Binder mutations against a bacterial response regulator receiver protein

Target, a bacterial response regulator receiver protein: MTKKTKSVLIVDDNQQLRELVRLTLAFSEYQLHEAENAIEALQLIKQIRPDVILLDIMMPGDLNGLDVCAQIKSDPNIRDTRVIILSAKGQKMDLVAGDLVGADAYFVKPFSPISLLESIDGHAPPNRQW

Starting minibinder: PSAAYLRIRERYGLSEAEFRALVAEVDERMQPILRFMLTSPAWAEDREELIERYGSLENLKAYYGPSFLEYVVRRYRARQ

Structure prediction before any mutation:
């Protein structure tokens, strides 16, 4: 059987953070996709069905990352998608909200590049921060 | 190579050629990540903590290097 390359969707309006994630994921063989907002992310999720989504909470527009996570986890066809939430430092309410919408892991910026890689692979503990 | 790197070589049974290639890959890939973390405006509010704690790219490499190497080695072995 052909080995399947894990696909990762980065949803973050910050180009510099997406660049850090690209450099980090280059340690492995991932198919990487990017979205700058929730609407684009929801469209790409339907199109590509990524294995893992890295999801920033704070994005411009009417929908944020918590809304995207909630839609993923409420849809039985895609709720097994691994959702890793990225949040700004010091946002306790985002941690609570992430748990309520069913996020699989939660990182506060700045985060360890290796901890992120391990979480994408499914090995890192949820909500761990460096 | 550091003692932590050599211990990883022994733990995973890497030949000299395998070890050299994997260390070179880690060193090449890790430096721009660590440099990005130290200098990126996206991390500006927390950059002072990283600089204060680790002080330099060399110190960050010593801190993160074994973790990056072990990650790469595990994936290499998974493909064997």

All structures and binding outcomes here are computed predictions, not measurements.

1. What does Y71F, in the binder's fourth helix, do to the starting design? Result: It scores about level, so the starting design remains the parent. Binder Tyr71 lies against target Phe27, Ile114 and Leu117 and hydrogen-bonds to target Asp121. Phenylalanine keeps the nonpolar contacts but cannot form that bond, suggesting that the hydroxyl is dispensable.

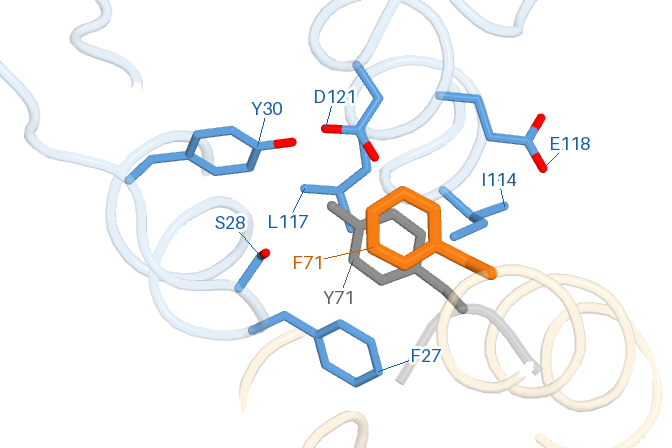
Y71F near target Phe27, Ile114, Leu117 and Asp121, with the old side chain gray, the new one orange and target residues blue. Throughout, dashed lines are the polar contacts of just the one model drawn; the description keeps to bonds found in a majority of the models.

2. How does S67A + F68R + Y71L, all in helix 4, fare? Result: It is predicted to bind far worse and is dropped. All three original residues touch target Ile114, and both rings meet target Phe27. The variant cannot be placed reliably. Removing two rings and bringing a charge to this hydrophobic patch may be responsible.

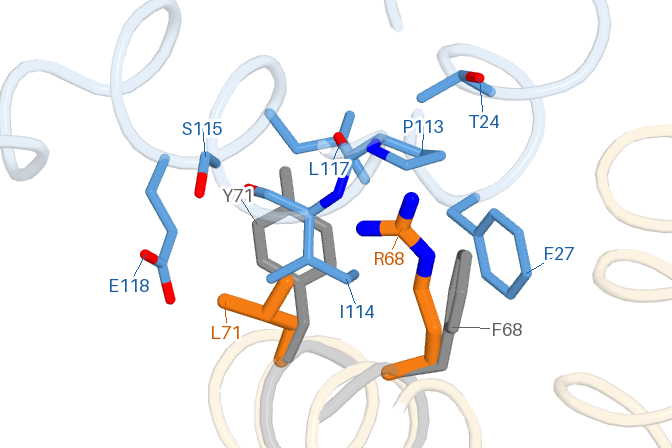
Y71L and F68R laid onto the parent's pose, near target Phe27, Pro113, Ile114 and Leu117.

3. What follows from M37L in helix 2? Result: It comes out ahead in the prediction and becomes the parent. Methionine and leucine both rest against target Pro113, so the contacts do not explain the gain. The less flexible leucine may be easier to hold in place.

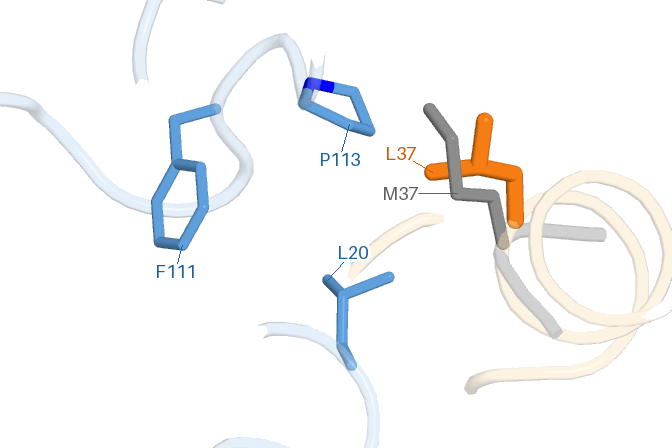
M37L beside target Leu20, Phe111 and Pro113.

4. How does L37I, at the same position, compare? Result: It scores below the parent, and Leu37 stays. Isoleucine only grazes target Pro113, and binder Ile33 loses contact with that proline. Branching closer to the backbone seems to fit less well, although the two side chains are equal in size.

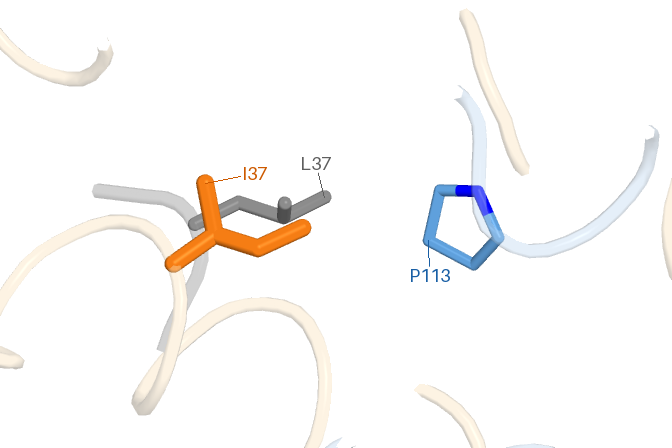
L37I beside target Pro113.

5. What is the effect of V26G + R75H, in helices 2 and 4? Result: This is a large predicted loss, and the parent stands. Binder Val26 touches target Phe27, while binder Arg75 hydrogen-bonds to target Ser28. The variant has no dependable binding arrangement. Glycine can weaken a helix, and histidine lacks arginine's reach, so either could contribute.

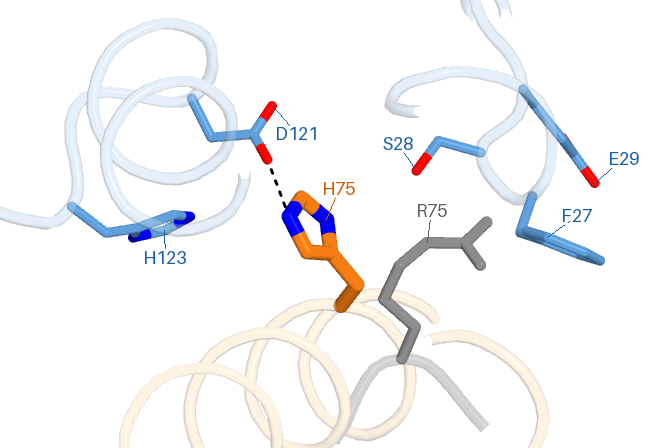
R75H near target Phe27, Ser28, Glu29 and Asp121.

6. Where does V26L + M30I + Y71I leave the design? Result: It falls far behind in the prediction and is discarded. All three original residues border target Phe27, though binder Met30 only brushes it. The variant's position is uncertain. Every replacement is hydrophobic, which suggests that shape matters here as well as nonpolar character.

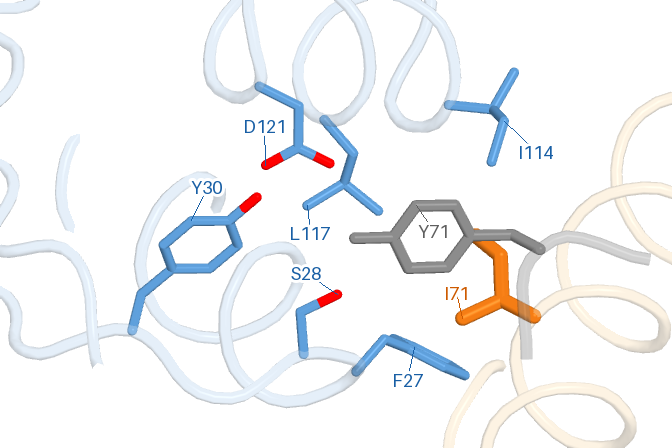
Y71I near target Phe27, Ile114, Leu117 and Asp121.

7. What happens with W43L + R75K, in a loop and helix 4? Result: The pair is inferior by the score and is not kept. Binder Trp43 covers target Leu20, Pro110 and Phe111, whereas leucine just reaches target Leu17. Binder Lys75 trades arginine's hydrogen bond to target Ser28 for a salt bridge to target Asp121. Lost loop packing is a plausible cause, but neither mutation is tested alone.

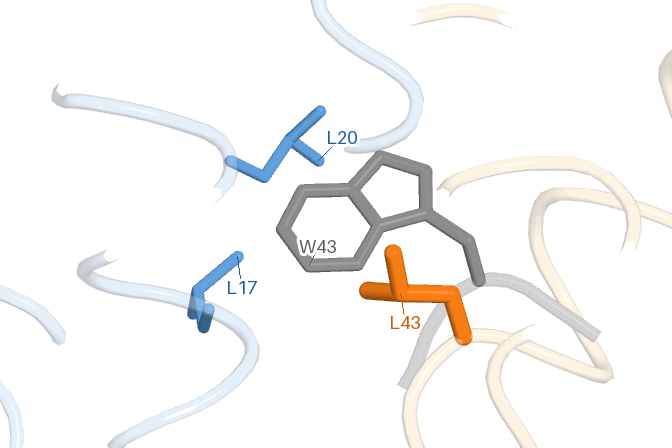
W43L near target Leu17 and Leu20, with the parent laid onto the new pose.

8. How does the charge reversal R11E in helix 1 fare? Result: It is predicted to bind better and is carried forward. Binder Arg11 has no consistent partner, but glutamate forms a salt bridge with target Arg128. Binder Ala4 and Ile8 also settle against target Trp130. Opposite charges apparently help draw the target's C-terminal tail to helix 1.

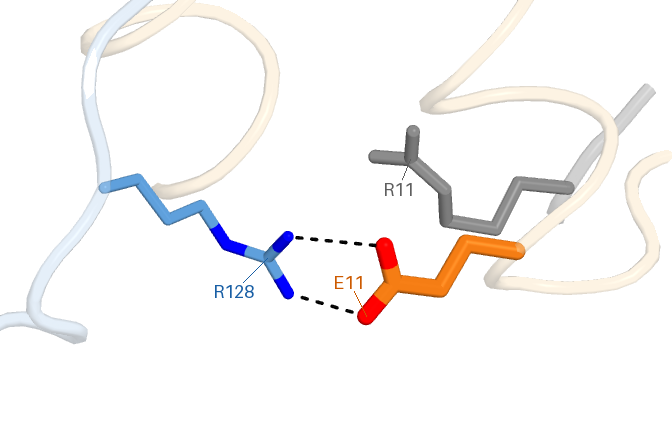
R11E beside target Arg128.

9. What does A4P + Y71L do? Result: It scores far below the parent, which is retained. Binder Ala4 touches target Trp130, and binder Tyr71 meets target Ile114, Leu117, Glu118 and Asp121. No trustworthy complex emerges for the variant. Proline may disturb helix 1, and leucine may not fill the space left by the ring.

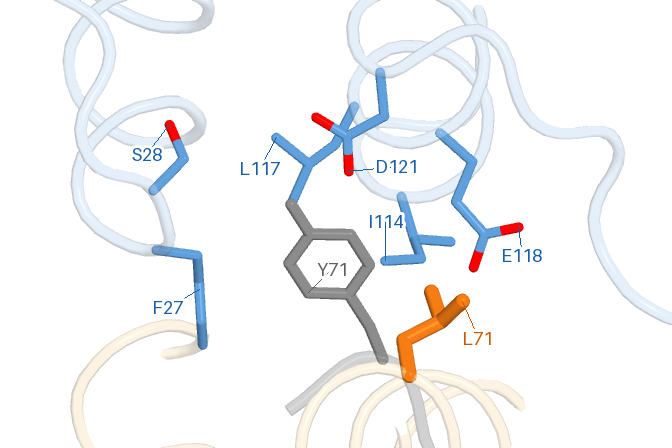
Y71L laid onto the parent's pose, near target Ile114, Leu117, Glu118 and Asp121.

10. How does F36Q + R74F, in helices 2 and 4, compare? Result: It is far inferior by the score and is set aside. Binder Phe36 lies along target Gln16, Glu19, Leu20 and Leu23, and binder Arg74 touches target Pro126. The new contacts are too uncertain to read. Polar glutamine may suit the leucines poorly, though R74F could also be responsible.

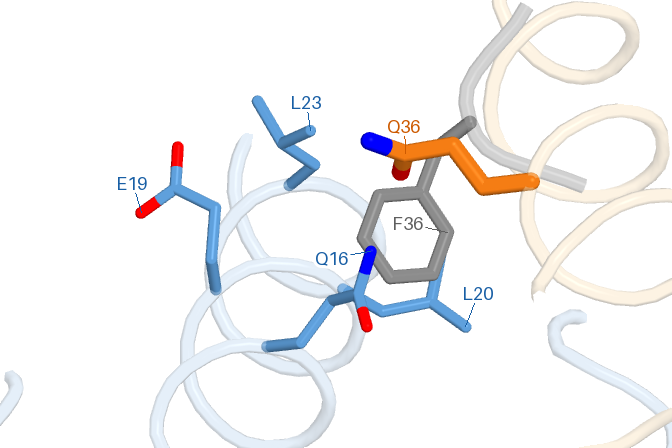
F36Q near target Gln16, Glu19, Leu20 and Leu23.

11. What comes of Y64N in helix 4? Result: The predicted loss is large, and Tyr64 stays. The tyrosine rests on target Pro113, whereas asparagine meets target Trp130. That tryptophan leaves binder Ala4 and Ile8 for binder Ile33 and Leu37, and the salt bridge to target Arg128 disappears. Removing the ring may open a space that diverts the tail from helix 1.

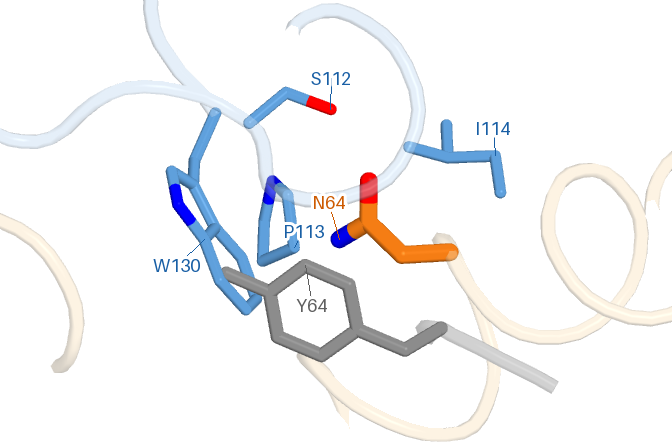
Y64N near target Pro113, Ile114 and Trp130.

12. What is the effect of M30Q in helix 2? Result: It is predicted to bind worse, so Met30 remains. Both side chains only skim target Phe27, which explains little. Elsewhere, binder Ala4, Ile8 and Pro66 lose target Trp130, while binder Arg74 gains a salt bridge to target Glu118. The cost may be indirect, through the binder's own packing.

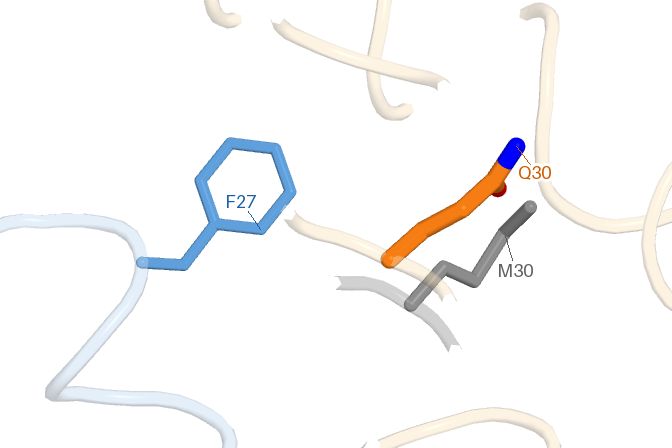
M30Q beside target Phe27.

13. How does I33E, also in helix 2, fare? Result: It comes out far behind in the prediction and is dropped. Binder Ile33 nestles among target Leu23, Thr24, Phe27 and Pro113. With glutamate, the binder finds no convincing placement, probably because burying a charge among these mostly nonpolar residues is costly.

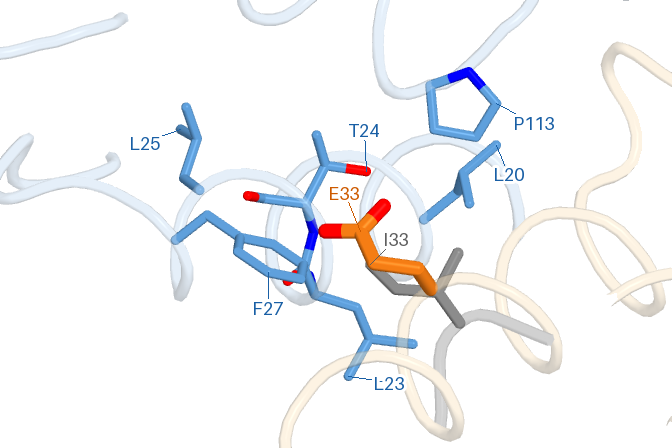
I33E laid onto the parent's pose, near target Leu23, Thr24, Phe27 and Pro113.

14. What happens with R29K + P66A, in helices 2 and 4? Result: The pair scores above the parent and replaces it. Lysine preserves the hydrogen bond to target Ala26's backbone and the contact with target Phe27. Alanine, like proline, touches target Trp130, which now also meets binder Tyr63 and hydrogen-bonds to binder Ser67. Removing proline may regularize helix 4, but the credit cannot be divided.

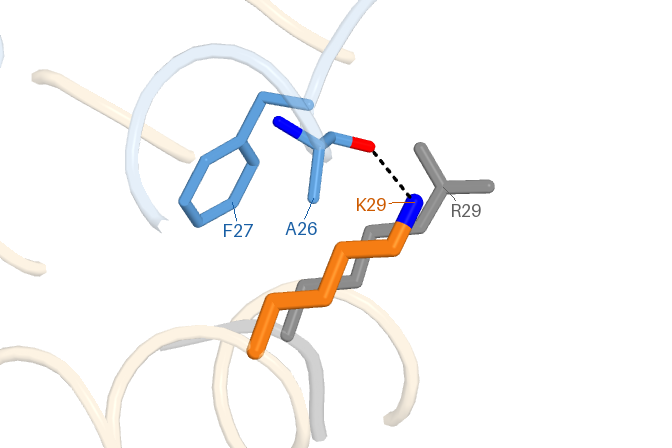
R29K beside target Ala26 and Phe27.

15. What does F36V + W43L + D46F, running from helix 2 to helix 3, do? Result: It is superior by the score and becomes the parent. Binder Phe36 touches target Gln16 and Leu20, while valine meets target Glu19, Leu20 and Leu23. Binder Leu43 gives up tryptophan's contact with target Pro110 and sits against target Gln16, Leu17 and Leu20. Where binder Asp46 reaches only target Pro110, phenylalanine adds target Leu17, Leu20, Lys109 and Phe111. The new ring may cover ground that Trp43 vacates, which could explain the contrast with trial 7, although no mutation is isolated.

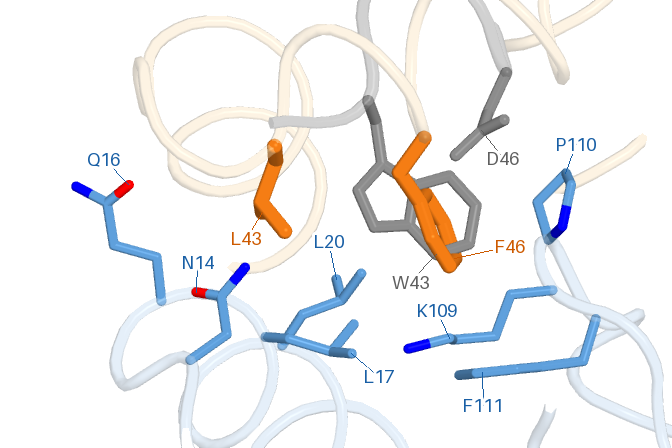
W43L and D46F near target Gln16, Leu17, Leu20, Pro110 and Phe111.

16. How does R53Q + Y63Q, in helices 3 and 4, compare? Result: The prediction is essentially unchanged, and the parent stays. Binder Arg53 hydrogen-bonds to the backbone of target Pro110, a residue that glutamine scarcely reaches. Binder Gln63 loses tyrosine's contact with target Trp130. These interactions may be minor, or offset by binder Lys29 regaining a hydrogen bond to target Ala26 that was lost in trial 15.

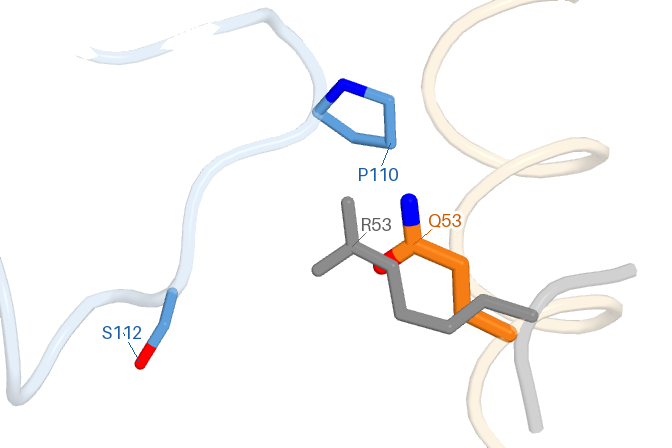
R53Q near target Pro110 and Ser112.

17. What follows from I8L + V36S + A66E? Result: This is a predicted loss, and none is kept. Binder Ile8 and Ala66 both touch target Trp130, but their replacements find no lasting partner, and the salt bridge to target Arg128 goes too. Binder Ser36 only brushes target Leu20 and Leu23, which valine rests against. A looser tail and thinner hydrophobic packing could both matter.

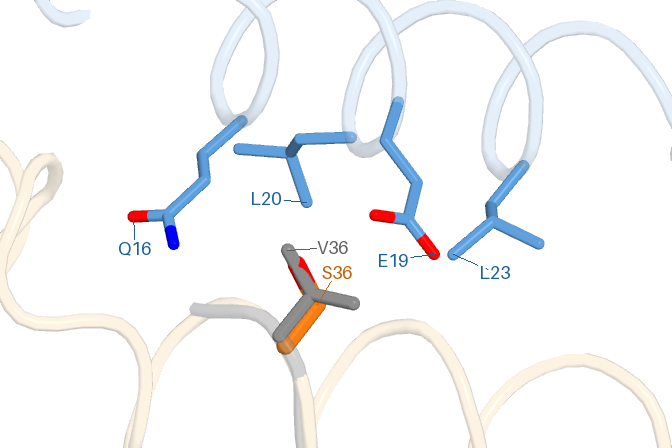
V36S near target Gln16, Glu19, Leu20 and Leu23.

18. What is the effect of I33L in helix 2? Result: It scores about the same, so Ile33 is retained. Leucine keeps the contact with target Leu23 and exchanges target Phe27 for target Leu20 and Thr24. Together with trial 13, this suggests that hydrophobicity matters more than exact branching here.

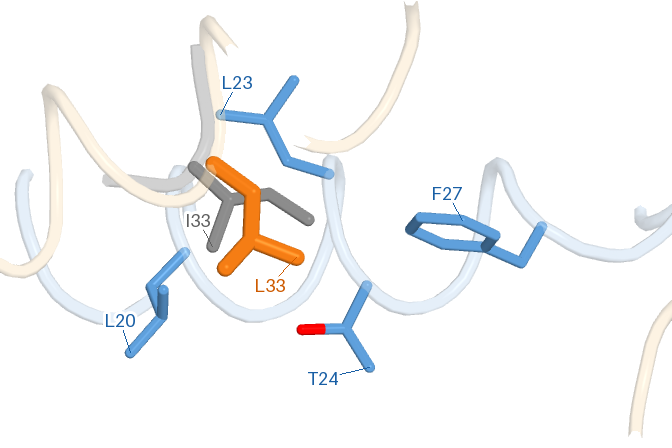
I33L among target Leu20, Leu23, Thr24 and Phe27.

19. How does A42S + R75S, in a loop and helix 4, fare? Result: It is predicted to bind far worse and is discarded. Binder Ala42 hydrogen-bonds through its backbone to target Asn14 and Gln16, while binder Arg75 bonds to target Phe27's backbone and touches target Ser28. The variant's placement is unresolved. Serine could keep alanine's backbone bonds but cannot match arginine's length, making R75S the likelier, though unproven, cause.

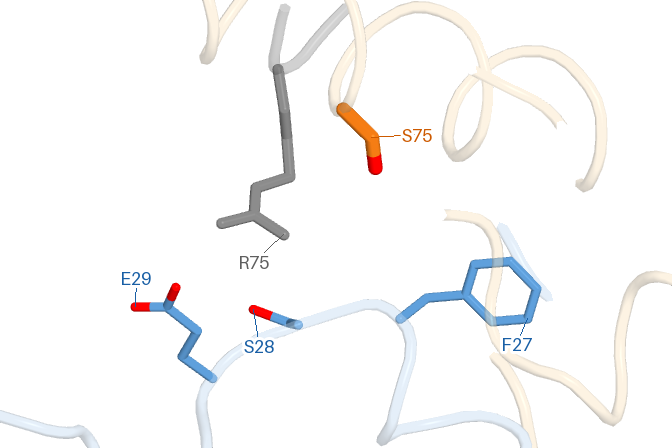
R75S laid onto the parent's pose, near target Phe27, Ser28 and Glu29.

The best design comes from trial 15, carries R11E + R29K + F36V + M37L + W43L + D46F + P66A, and is predicted to bind far better than the start, with a confidently modelled interface.

Final sequence: PSAAYLRIREEYGLSEAEFRALVAEVDEKMQPILRVLLTSPALAEFREELIERYGSLENLKAYYGASFLEYVVRRYRARQ

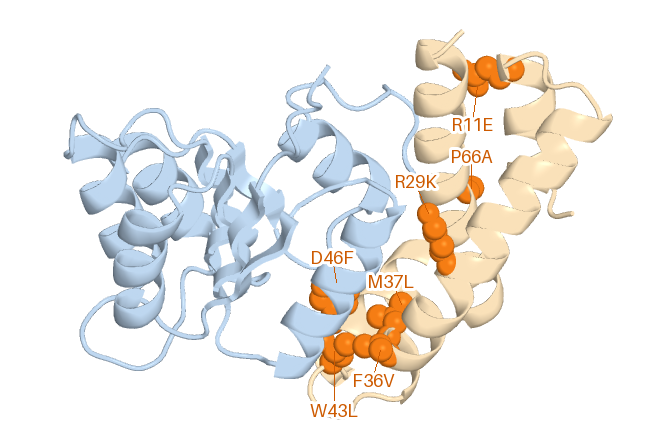
The whole final complex, with the target pale blue, the binder pale orange and side chains that differ from the start as orange spheres.

The predictions favor a hydrophobic center over target Leu23, Phe27, Pro113, Ile114 and Leu117. On the binder, that means isoleucine or leucine at 33, leucine at 37, tyrosine at 64 and either tyrosine or phenylalanine at 71. Binder Val26, Phe68 and the long, polar Arg75 also look worth keeping, although they are changed only alongside other residues.

They also favor covering the surfaces to either side. Binder Val36, Leu43 and Phe46 work as a nonpolar set around target Leu17, Leu20 and Pro110. At the target's tail, an acidic residue at binder position 11 pairs with target Arg128, while binder Ala4, Ile8 and Ala66 cradle target Trp130.

The predictions disfavor a charge at binder position 33, isoleucine at 37 and polar replacements for binder Met30 or Tyr64. Every combination that removes the ring at 71, shortens Arg75 or puts a polar residue at 36 also comes out behind.